# Changing an antibody Fv against a Bacillota antirepressor domain protein

The target is an antirepressor protein C-terminal domain-containing protein from Bacillota.

Target sequence: MRMSARFVGNKVGMDTKWVYDLWEKMGVVIKDKSGDWILTKYGRSIGGKMSKSNYCSVPTFKFEIIEKKMIDFYNMCQK

Starting Fv, numbered sequentially along each chain: VH: QVQLQQSGAELVRPGTSVKVSCKASGYTFLYHQMEWIKQRPGQGLEWIGVINALNGYKNYNEKFRVKATLTADKSSSTAYMQLSSLTSDDSAVYFCARIYDGYWGQGTLVTVSA VL: DIVMTQAAPSVPVTPGESVSISCRSSKSLHEDDDDDMLFWFLQRPGQSPQVLIYRVSIRSSGVPDRFSGSGSGTAFTLRISRVEAEDVGVYYCMQDTSVTTTFGSGTRLEIK

A model of the two together, with the target as the first chain:
């Protein structure tokens, strides 16, 4: 239900890098100076949370919410 | 290279408004949030708020909700902060920043003097 | 809003000694996130702040390993071993666990 970029990628058929690049362009995540992905304030406003994944914490979202935002963003860019 | 270039120092009267600019270069302005921070002389840092130029999202520290207005101009890659109804408590250095990857503007000194 | 408290406004230190700087939050930073989104910044005299430590314990690029961060929940510590003259400045903690951000009050490190 709540998914990282890796799991979102698996669900939508794209690799993790593609998902993070899209999330960055959507304004929901940014890289910190150490190179790790963290949430923006906008990302938190749509329900983003930092969750443990293996050895680090990563941005996660409820899939239904982030999928809708990803589709809306993609459709906006097609215009 | 990422740069945040702020407008120059302001000397203004109480009760007026001032608009500080922050011109971004060296990165895609729309893909990064911009945050604003206040620092009074000899004192600590206060977070004012954030703006996302791509989608128009804004949020403010409640202390500054009435005082500050954040805007952005996509075409010039410039963020703005307007301070209204100025008092001596507003005299400070103001920074724009990408806080988490370590890019801060040089600061803008605002001095409110009768 | 989450209040971040640094109880010591300044800490004098002799070069070569170690020092710890404390930071406390009014609310557990673990409450909403699985991680403590707590950062440490250094502001040297006349400069803009710079990030020193990410997410409690991760040093920014170029930061010596004599700087270390620890803690969780409501209590966090920055430790500086073998303090050098270049370490002079004000150290701030900062939380980012919600739609707002809060800085600690700052702790000035002074060389005797």
């Amino acid at each position: 239900m709540r998914m990282s970029a890796r799991f979102v990628g698996n669900k939508v058929g794209m690799d993790t890098k593609w998902v993070y690049d899209l999330w960055e362009k959507m304004g929901v995540v940014i890289k910190d100076k150490s190179g790790d992905w963290i949430l923006t304030k906008y990302g938190r406003s749509i329900g983003g949370k930092m969750s443990k994944s293996n050895y680090c914490s990563v941005p996660t979202f409820k899939f239904e919410i982030i999928e809708k935002k990803m589709i809306d963003f993609y459709n906006m860019c097609q215009k | 290279q990422v740069q945040l270039q702020q407008s120059g120092a302001e000397l203004v009267r109480p009760g007026t408004s001032v608009k500080v600019s922050c011109k971004a270069s060296g990165y895609t302005f729309l893909y990064h949030q911009m945050e604003w921070i206040k620092q009074r002389p000899g004192q600590g840092l206060e977070w004012i708020g954030v703006i996302n130029a791509l989608n128009g999202y804004k949020n403010y520290n409640e202390k500054f909700r009435v005082k500050a207005t954040l805007t952005a101009d996509k075409s010039s890659s410039t963020a703005y902060m307007q301070l209204s109804s100025l008092t001596s408590d507003d005299s400070a250095v103001y920074f724009c920043a990408r806080i988490y990857d370590g890019y801060w503007g040089q600061g803008t000194l605002v001095t409110v003097s009768a | 809003d989450i209040v971040m408290t640094q109880a010591a406004p300044s800490v004098p230190v002799t070069p070569g000694e170690s020092v710890s700087i404390s930071c406390r939050s009014s609310k557990s930073l673990h409450e909403d996130d699985d991680d403590d989104m707590l950062f440490w910044f250094l502001q040297r005299p006349g400069q803009s702040p710079q990030v020193l430590i990410y997410r409690v314990s991760i040093r920014s690029s170029g930061v010596p390993d004599r700087f270390s961060g620890s803690g969780s929940g409501t209590a966090f510590t920055l430790r500086i071993s073998r303090v050098e003259a270049e370490d002079v400045g004000v150290y701030y903690c900062m939380q980012d666990t919600s739609v707002t951000t809060t800085f600690g009050s700052g702790t000035r490190l002074e060389i005797k």

All structures and binding outcomes here are computed by a model, and none is measured in an experiment.

## Round 1. What happens when VL D34 loses its charge?

VL D34N turns an acid in CDR-L1 into an amide. The aspartate rests against target S51, and its backbone hydrogen-bonds to that of target M50. Predicted binding is about the same, so the starting design stays. The asparagine also bonds to the M50 backbone and touches target K49, while VH L54 loses contact with target M26. The charge here appears dispensable.

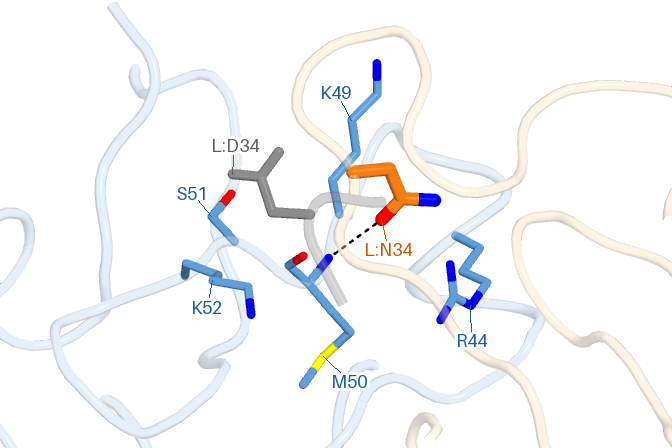
VL D34N, with the old side chain in gray, the new one in orange and target R44, K49, M50, S51 and K52 in blue. Dashes in these pictures mark polar contacts in a single prediction; the text follows the consensus of the predictions, so the two can differ.

## Round 2. How does valine compare with glutamine at VH 33?

VH Q33V replaces a CDR-H1 glutamine that lies against target T40 and hydrogen-bonds to the backbone of target K41. The variant scores far below the starting design and is dropped. The model cannot place it reliably, so its contacts are unknown. A short, nonpolar side chain presumably cannot stand in for the hydrogen-bonding amide.

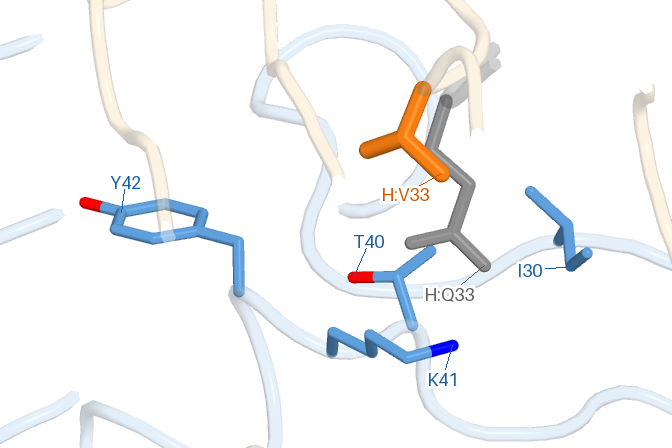
VH Q33V beside target I30, T40, K41 and Y42.

## Round 3. What does proline do at VL 100?

VL T100P changes a CDR-L3 threonine that only grazes target K41. It is predicted to impair binding and is not kept. No dependable model of the complex emerges. Proline restricts the backbone and might disturb the loop in this design, but the threonine's faint contact does not explain the result.

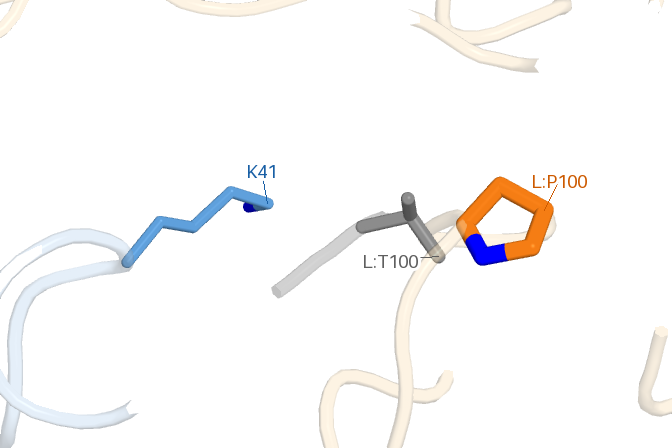
VL T100P near target K41.

## Round 4. What follows from a nonpolar side chain at VH 52?

VH N52L replaces a CDR-H2 asparagine that just brushes target G27 and Y42. The change is predicted to boost binding greatly, and the variant becomes the best design so far. The leucine settles against Y42, VH N55 gains a hydrogen bond to that tyrosine, and VH H32 meets target E24. Leucine is close to asparagine in size, but its hydrocarbon surface probably suits the aromatic ring better.

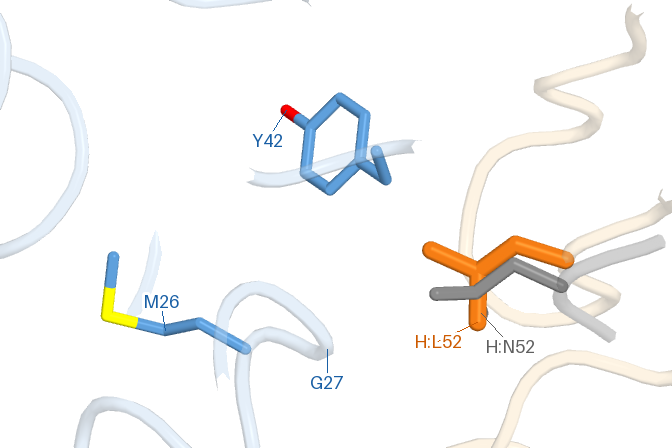
VH N52L with target M26, G27 and Y42.

## Round 5. Does it matter which basic residue sits at VH 98?

VH R98K, made on the design carrying VH N52L, exchanges a CDR-H3 arginine that lightly touches target I30. The variant scores about level with the best design so far and is set aside. The lysine has no consistent target contact, and VH H32 parts from target E24. Neither contact seems to contribute much.

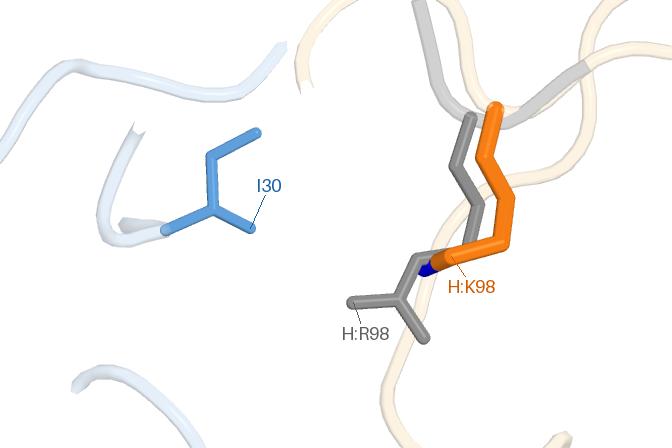
VH R98K near target I30.

## Round 6. What does an extra methyl group do at VL 98?

VL S98T enlarges a CDR-L3 serine in marginal contact with target K41 and R44. Predicted binding is essentially unchanged, and serine stays. The threonine skims the same residues, while VL Y54 loses its hydrogen bond to the backbone of target K33. The methyl group apparently has room but little to press against.

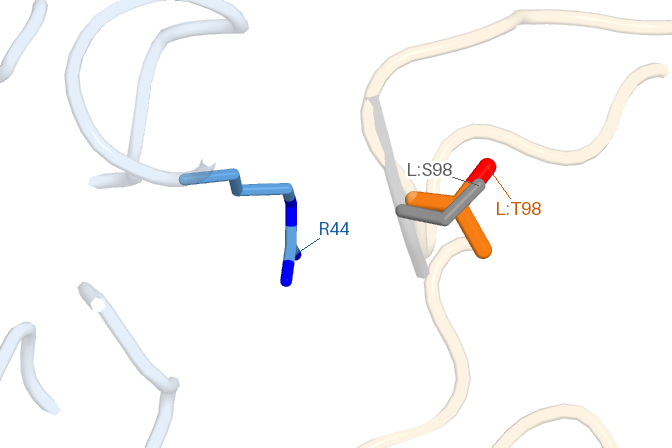
VL S98T next to target R44.

## Round 7. How does proline at VL 100 fare alongside VH N52L?

VL T100P returns on the best design so far, where the threonine still only grazes target K41. This time the variant performs about as well as its parent in silico, and it is not adopted. The proline makes no lasting target contact. VL M37 comes away from target I38 and M50, and VL D96 loses its backbone hydrogen bond to target R44. The effect of proline may depend on the rest of the design, though the contacts do not explain the difference from round 3.

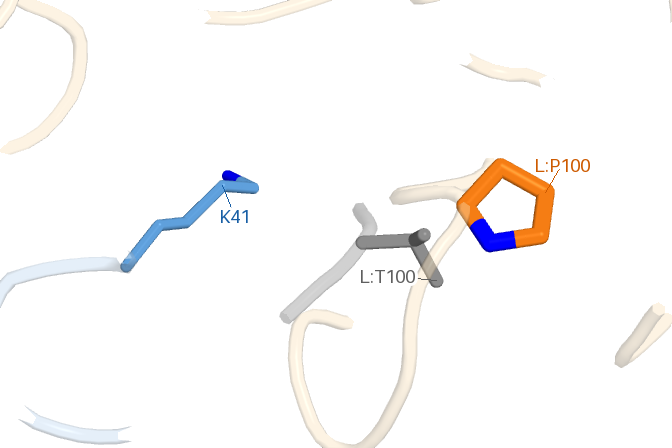
VL T100P shown with target K41.

## Round 8. What does an aromatic ring do at VH 54?

VH L54F enlarges a CDR-H2 leucine that nestles against target M26 and F73. The variant is expected to be a much weaker binder than the best design so far, so leucine stays. The phenylalanine keeps F73 and reaches target M76 but gives up M26. Packing also disappears between VH H32 and target E24, and between VH Q33 and target K41. The patch is hydrophobic, yet the ring probably fits its shape poorly and shifts the neighboring CDR-H1.

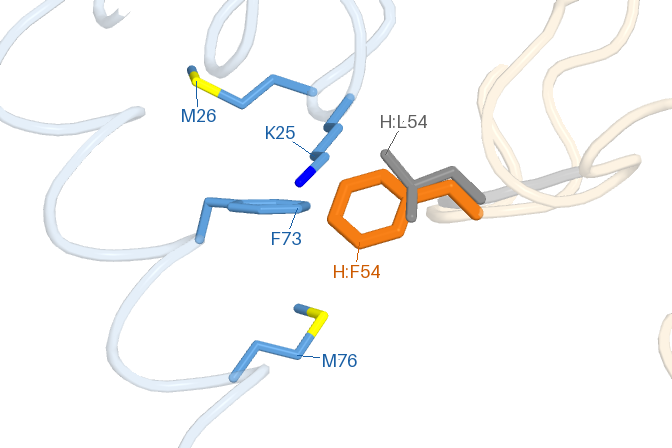
VH L54F among target K25, M26, F73 and M76.

## Round 9. How does isoleucine compare with aspartate at VL 33?

VL D33I replaces a CDR-L1 aspartate that forms a salt bridge with target R44, lies against target M50 and hydrogen-bonds to its backbone. The variant underperforms the best design so far in silico and is discarded. The isoleucine merely brushes target M50, S51 and K52. VL D34 loses its backbone bond to M50, and VH H32 and Q33 lose packing on target E24 and K41, respectively. A new salt bridge from VL D35 to K52 apparently cannot make up for the missing polar bonds.

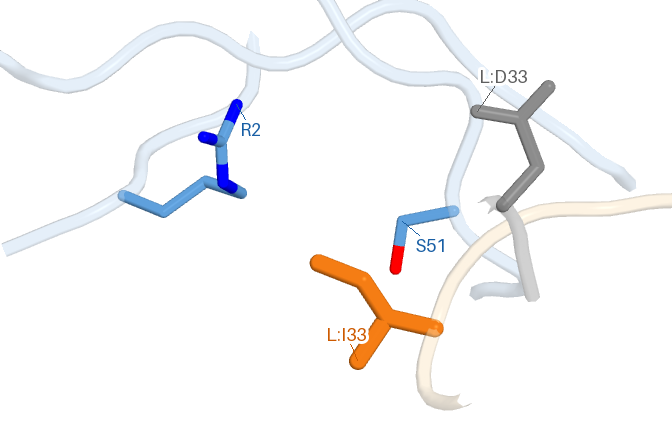
VL D33I near target R2 and S51, with the old binder laid onto the new pose.

## Round 10. What happens with tyrosine at VH 33?

VH Q33Y puts a ring in place of the glutamine that sits against target T40 and K41 and bonds to the K41 backbone. The change is predicted to diminish binding sharply and is not carried forward. The binding geometry is too uncertain to read contacts from. Since both small valine and large tyrosine fare badly, the position probably depends on glutamine's combination of a slim shape and a polar tip.

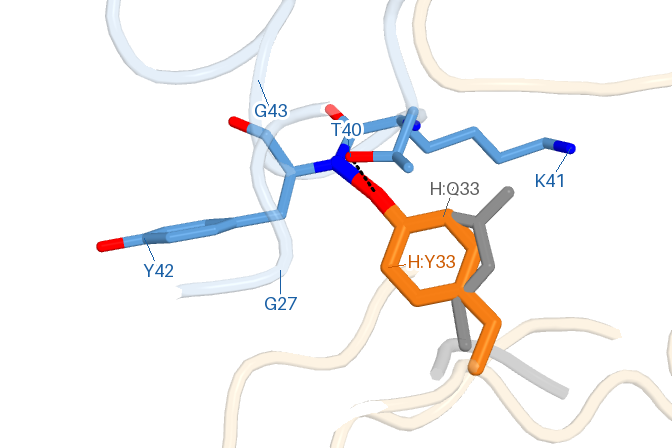
VH Q33Y with target G27, T40, K41, Y42 and G43.

## Round 11. What if VH 57 has no side chain?

VH Y57G removes a CDR-H2 tyrosine that spreads across target K41, Y42 and S45. The variant scores far below the best design so far, and tyrosine is retained. Glycine holds no steady contact with the target, VH N55 loses its hydrogen bond to Y42, and VH H32 leaves target E24. VH D101 does gain a backbone hydrogen bond to target K33. The likely cost is the surface the ring covered, perhaps compounded by a more flexible loop.

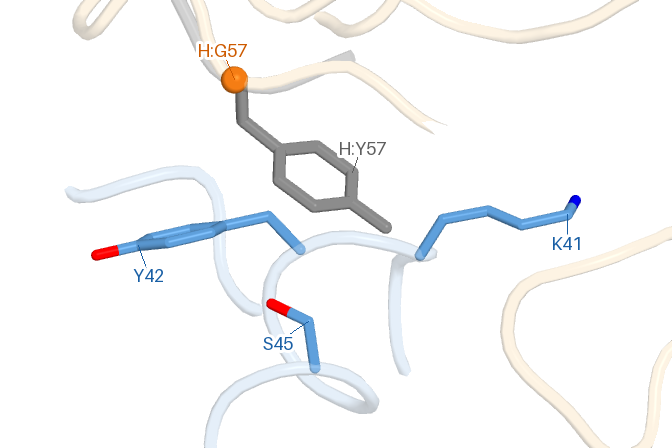
VH Y57G beside target K41, Y42 and S45.

## Round 12. How does methionine behave at VL 58?

VL I58M swaps a branched CDR-L2 side chain, which only just reaches target S34 and D36, for a flexible one. The variant is expected to bind about as well as the best design so far, which stays in place. Methionine makes the same glancing contacts, suggesting that this position is too peripheral for the difference to matter.

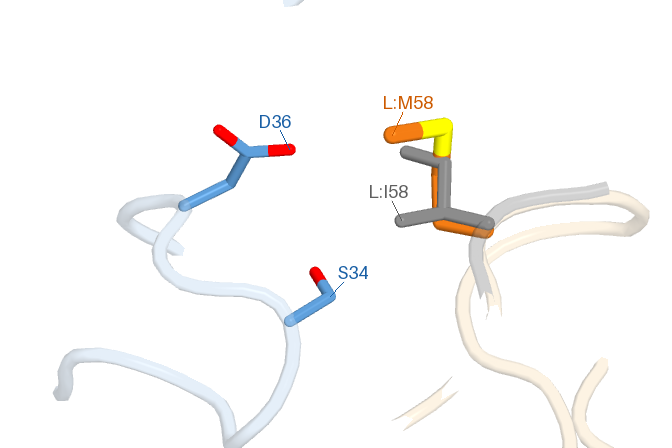
VL I58M near target S34 and D36.

## Round 13. How does phenylalanine compare with leucine at VH 52?

VH L52F enlarges the leucine introduced in round 4, which leans on target Y42. The change is predicted to impair binding, so leucine remains. The ring touches target M26 and G27 as well as Y42, but VH L54 loses M26 and VH Q33 no longer packs against target K41. The extra bulk probably crowds its neighbors. Taken with the original asparagine, this suggests a site suited to a medium-sized nonpolar residue.

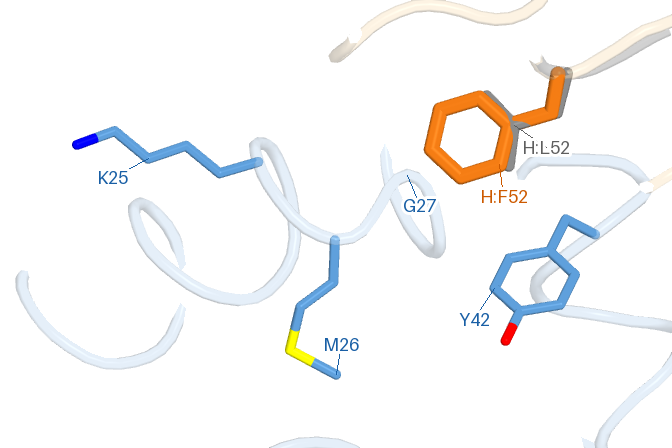
VH L52F among target K25, M26, G27 and Y42.

## Round 14. What does a smaller side chain do at VL 99?

VL V99A trims a CDR-L3 valine that presses on target R44 and S45. The variant outperforms its parent in silico and becomes the best design so far. The alanine only skims target K41 and R44, and no contacts appear elsewhere, so the contacts alone do not explain the gain. One possibility is that valine crowds R44, which also serves as the salt-bridge partner of VL D33.

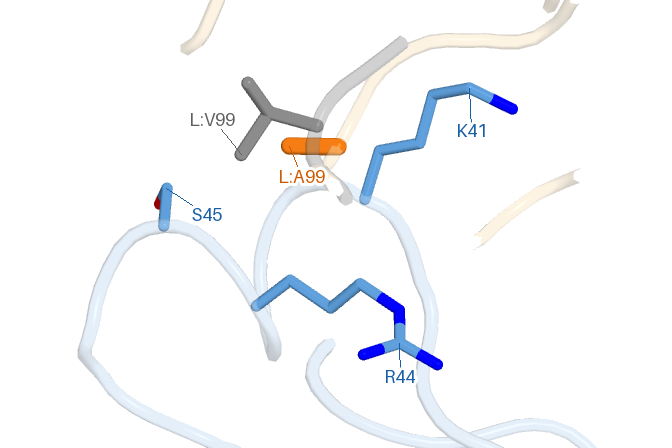
VL V99A with target K41, R44 and S45.

## Round 15. What happens when the charge at VL 33 is reversed?

VL D33R, made on the design carrying VH N52L/VL V99A, replaces the aspartate that pairs with target R44 and holds target M50 through packing and a bond to its backbone. The variant is expected to be a weaker binder and is dropped. The arginine scarcely reaches target M50, S51 and K52, while VL D34 takes over the salt bridge and the M50 contacts. That rescue seems only partial. As isoleucine also falls short, the loss of the aspartate is the simplest explanation.

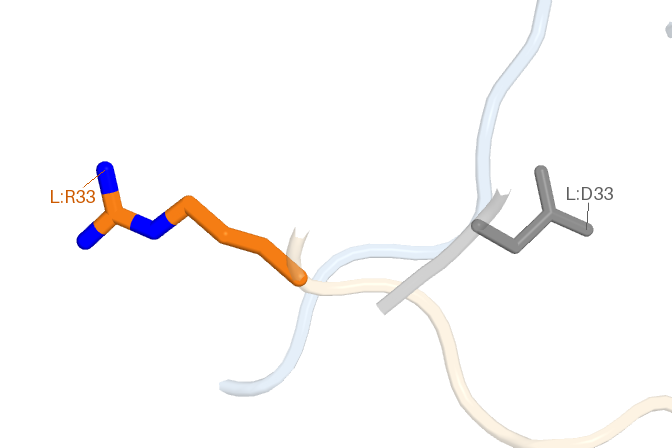
VL D33R, with the old binder laid onto the new pose and no target residue close enough to be drawn.

## Round 16. How does leucine compare with arginine at VL 55?

VL R55L replaces a CDR-L2 arginine that forms salt bridges with target D32 and D36 and lies along target D36 and I38. The variant scores far below the best design so far and is not kept. The leucine touches target M50 instead. VL Y54 loses its hold on target K33, and VL D35 leaves target S57. CDR-L1 gains a salt bridge from VL D34 to target R44 and hydrogen bonds to the M50 backbone, but these probably cannot offset depriving the target's acids of their positive partner.

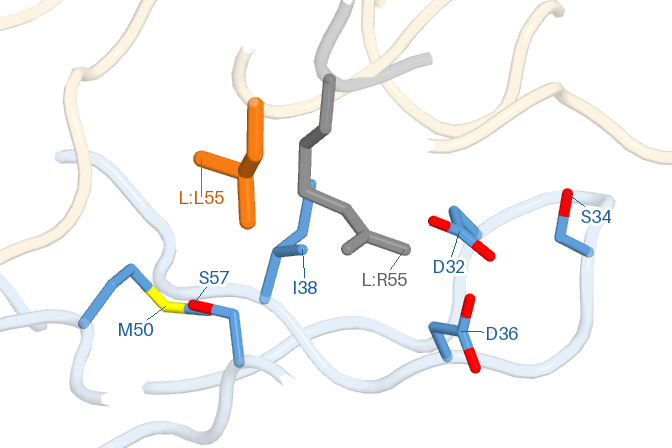
VL R55L with target D32, S34, D36, I38, M50 and S57.

## Which design comes out on top?

The overall best carries VH N52L/VL V99A. It is expected to be a much stronger binder than the starting design, and its interface is modelled with confidence.

Final sequence: VH: QVQLQQSGAELVRPGTSVKVSCKASGYTFLYHQMEWIKQRPGQGLEWIGVILALNGYKNYNEKFRVKATLTADKSSSTAYMQLSSLTSDDSAVYFCARIYDGYWGQGTLVTVSA VL: DIVMTQAAPSVPVTPGESVSISCRSSKSLHEDDDDDMLFWFLQRPGQSPQVLIYRVSIRSSGVPDRFSGSGSGTAFTLRISRVEAEDVGVYYCMQDTSATTTFGSGTRLEIK

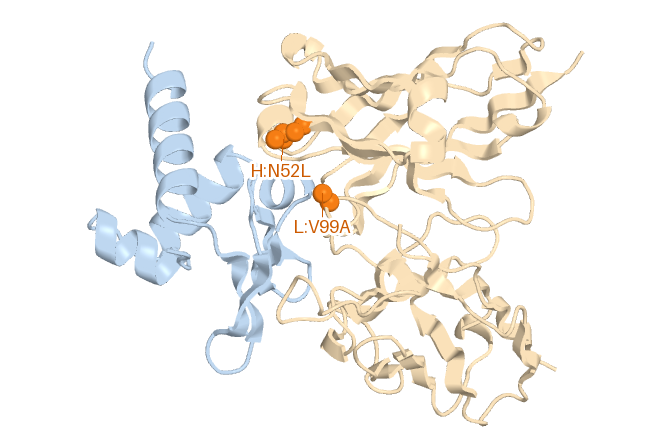
The whole final complex, with the target in pale blue, the binder in pale orange and the side chains changed by VH N52L/VL V99A as orange spheres.

## What does this target want from a binder?

The predictions favor a close fit around target K41 and Y42. That means glutamine at VH 33 to bond to the K41 backbone, and tyrosine at VH 57 to cover both residues. In the model, K41 also forms salt bridges with VH E35 and VL D96, hydrogen-bonds to VH Y100 and VL T101, and rests against VH W47 and V50, although no round tests those positions.

Against target Y42, M26 and F73, the predictions favor medium-sized hydrophobic side chains, with leucine at both VH 52 and VH 54. On the VL side they favor complementary charges: arginine at VL 55 for target D32 and D36, and aspartate at VL 33 for target R44. Beside R44, alanine is preferred to valine at VL 99.

Conservative changes at VH 98 and at VL 34, 58 and 98 make little predicted difference, and proline at VL 100 is neutral at best. The predictions argue against phenylalanine at VH 52 or 54, valine or tyrosine at VH 33, removing the ring at VH 57, and giving up the salt bridges at VL 33 or 55.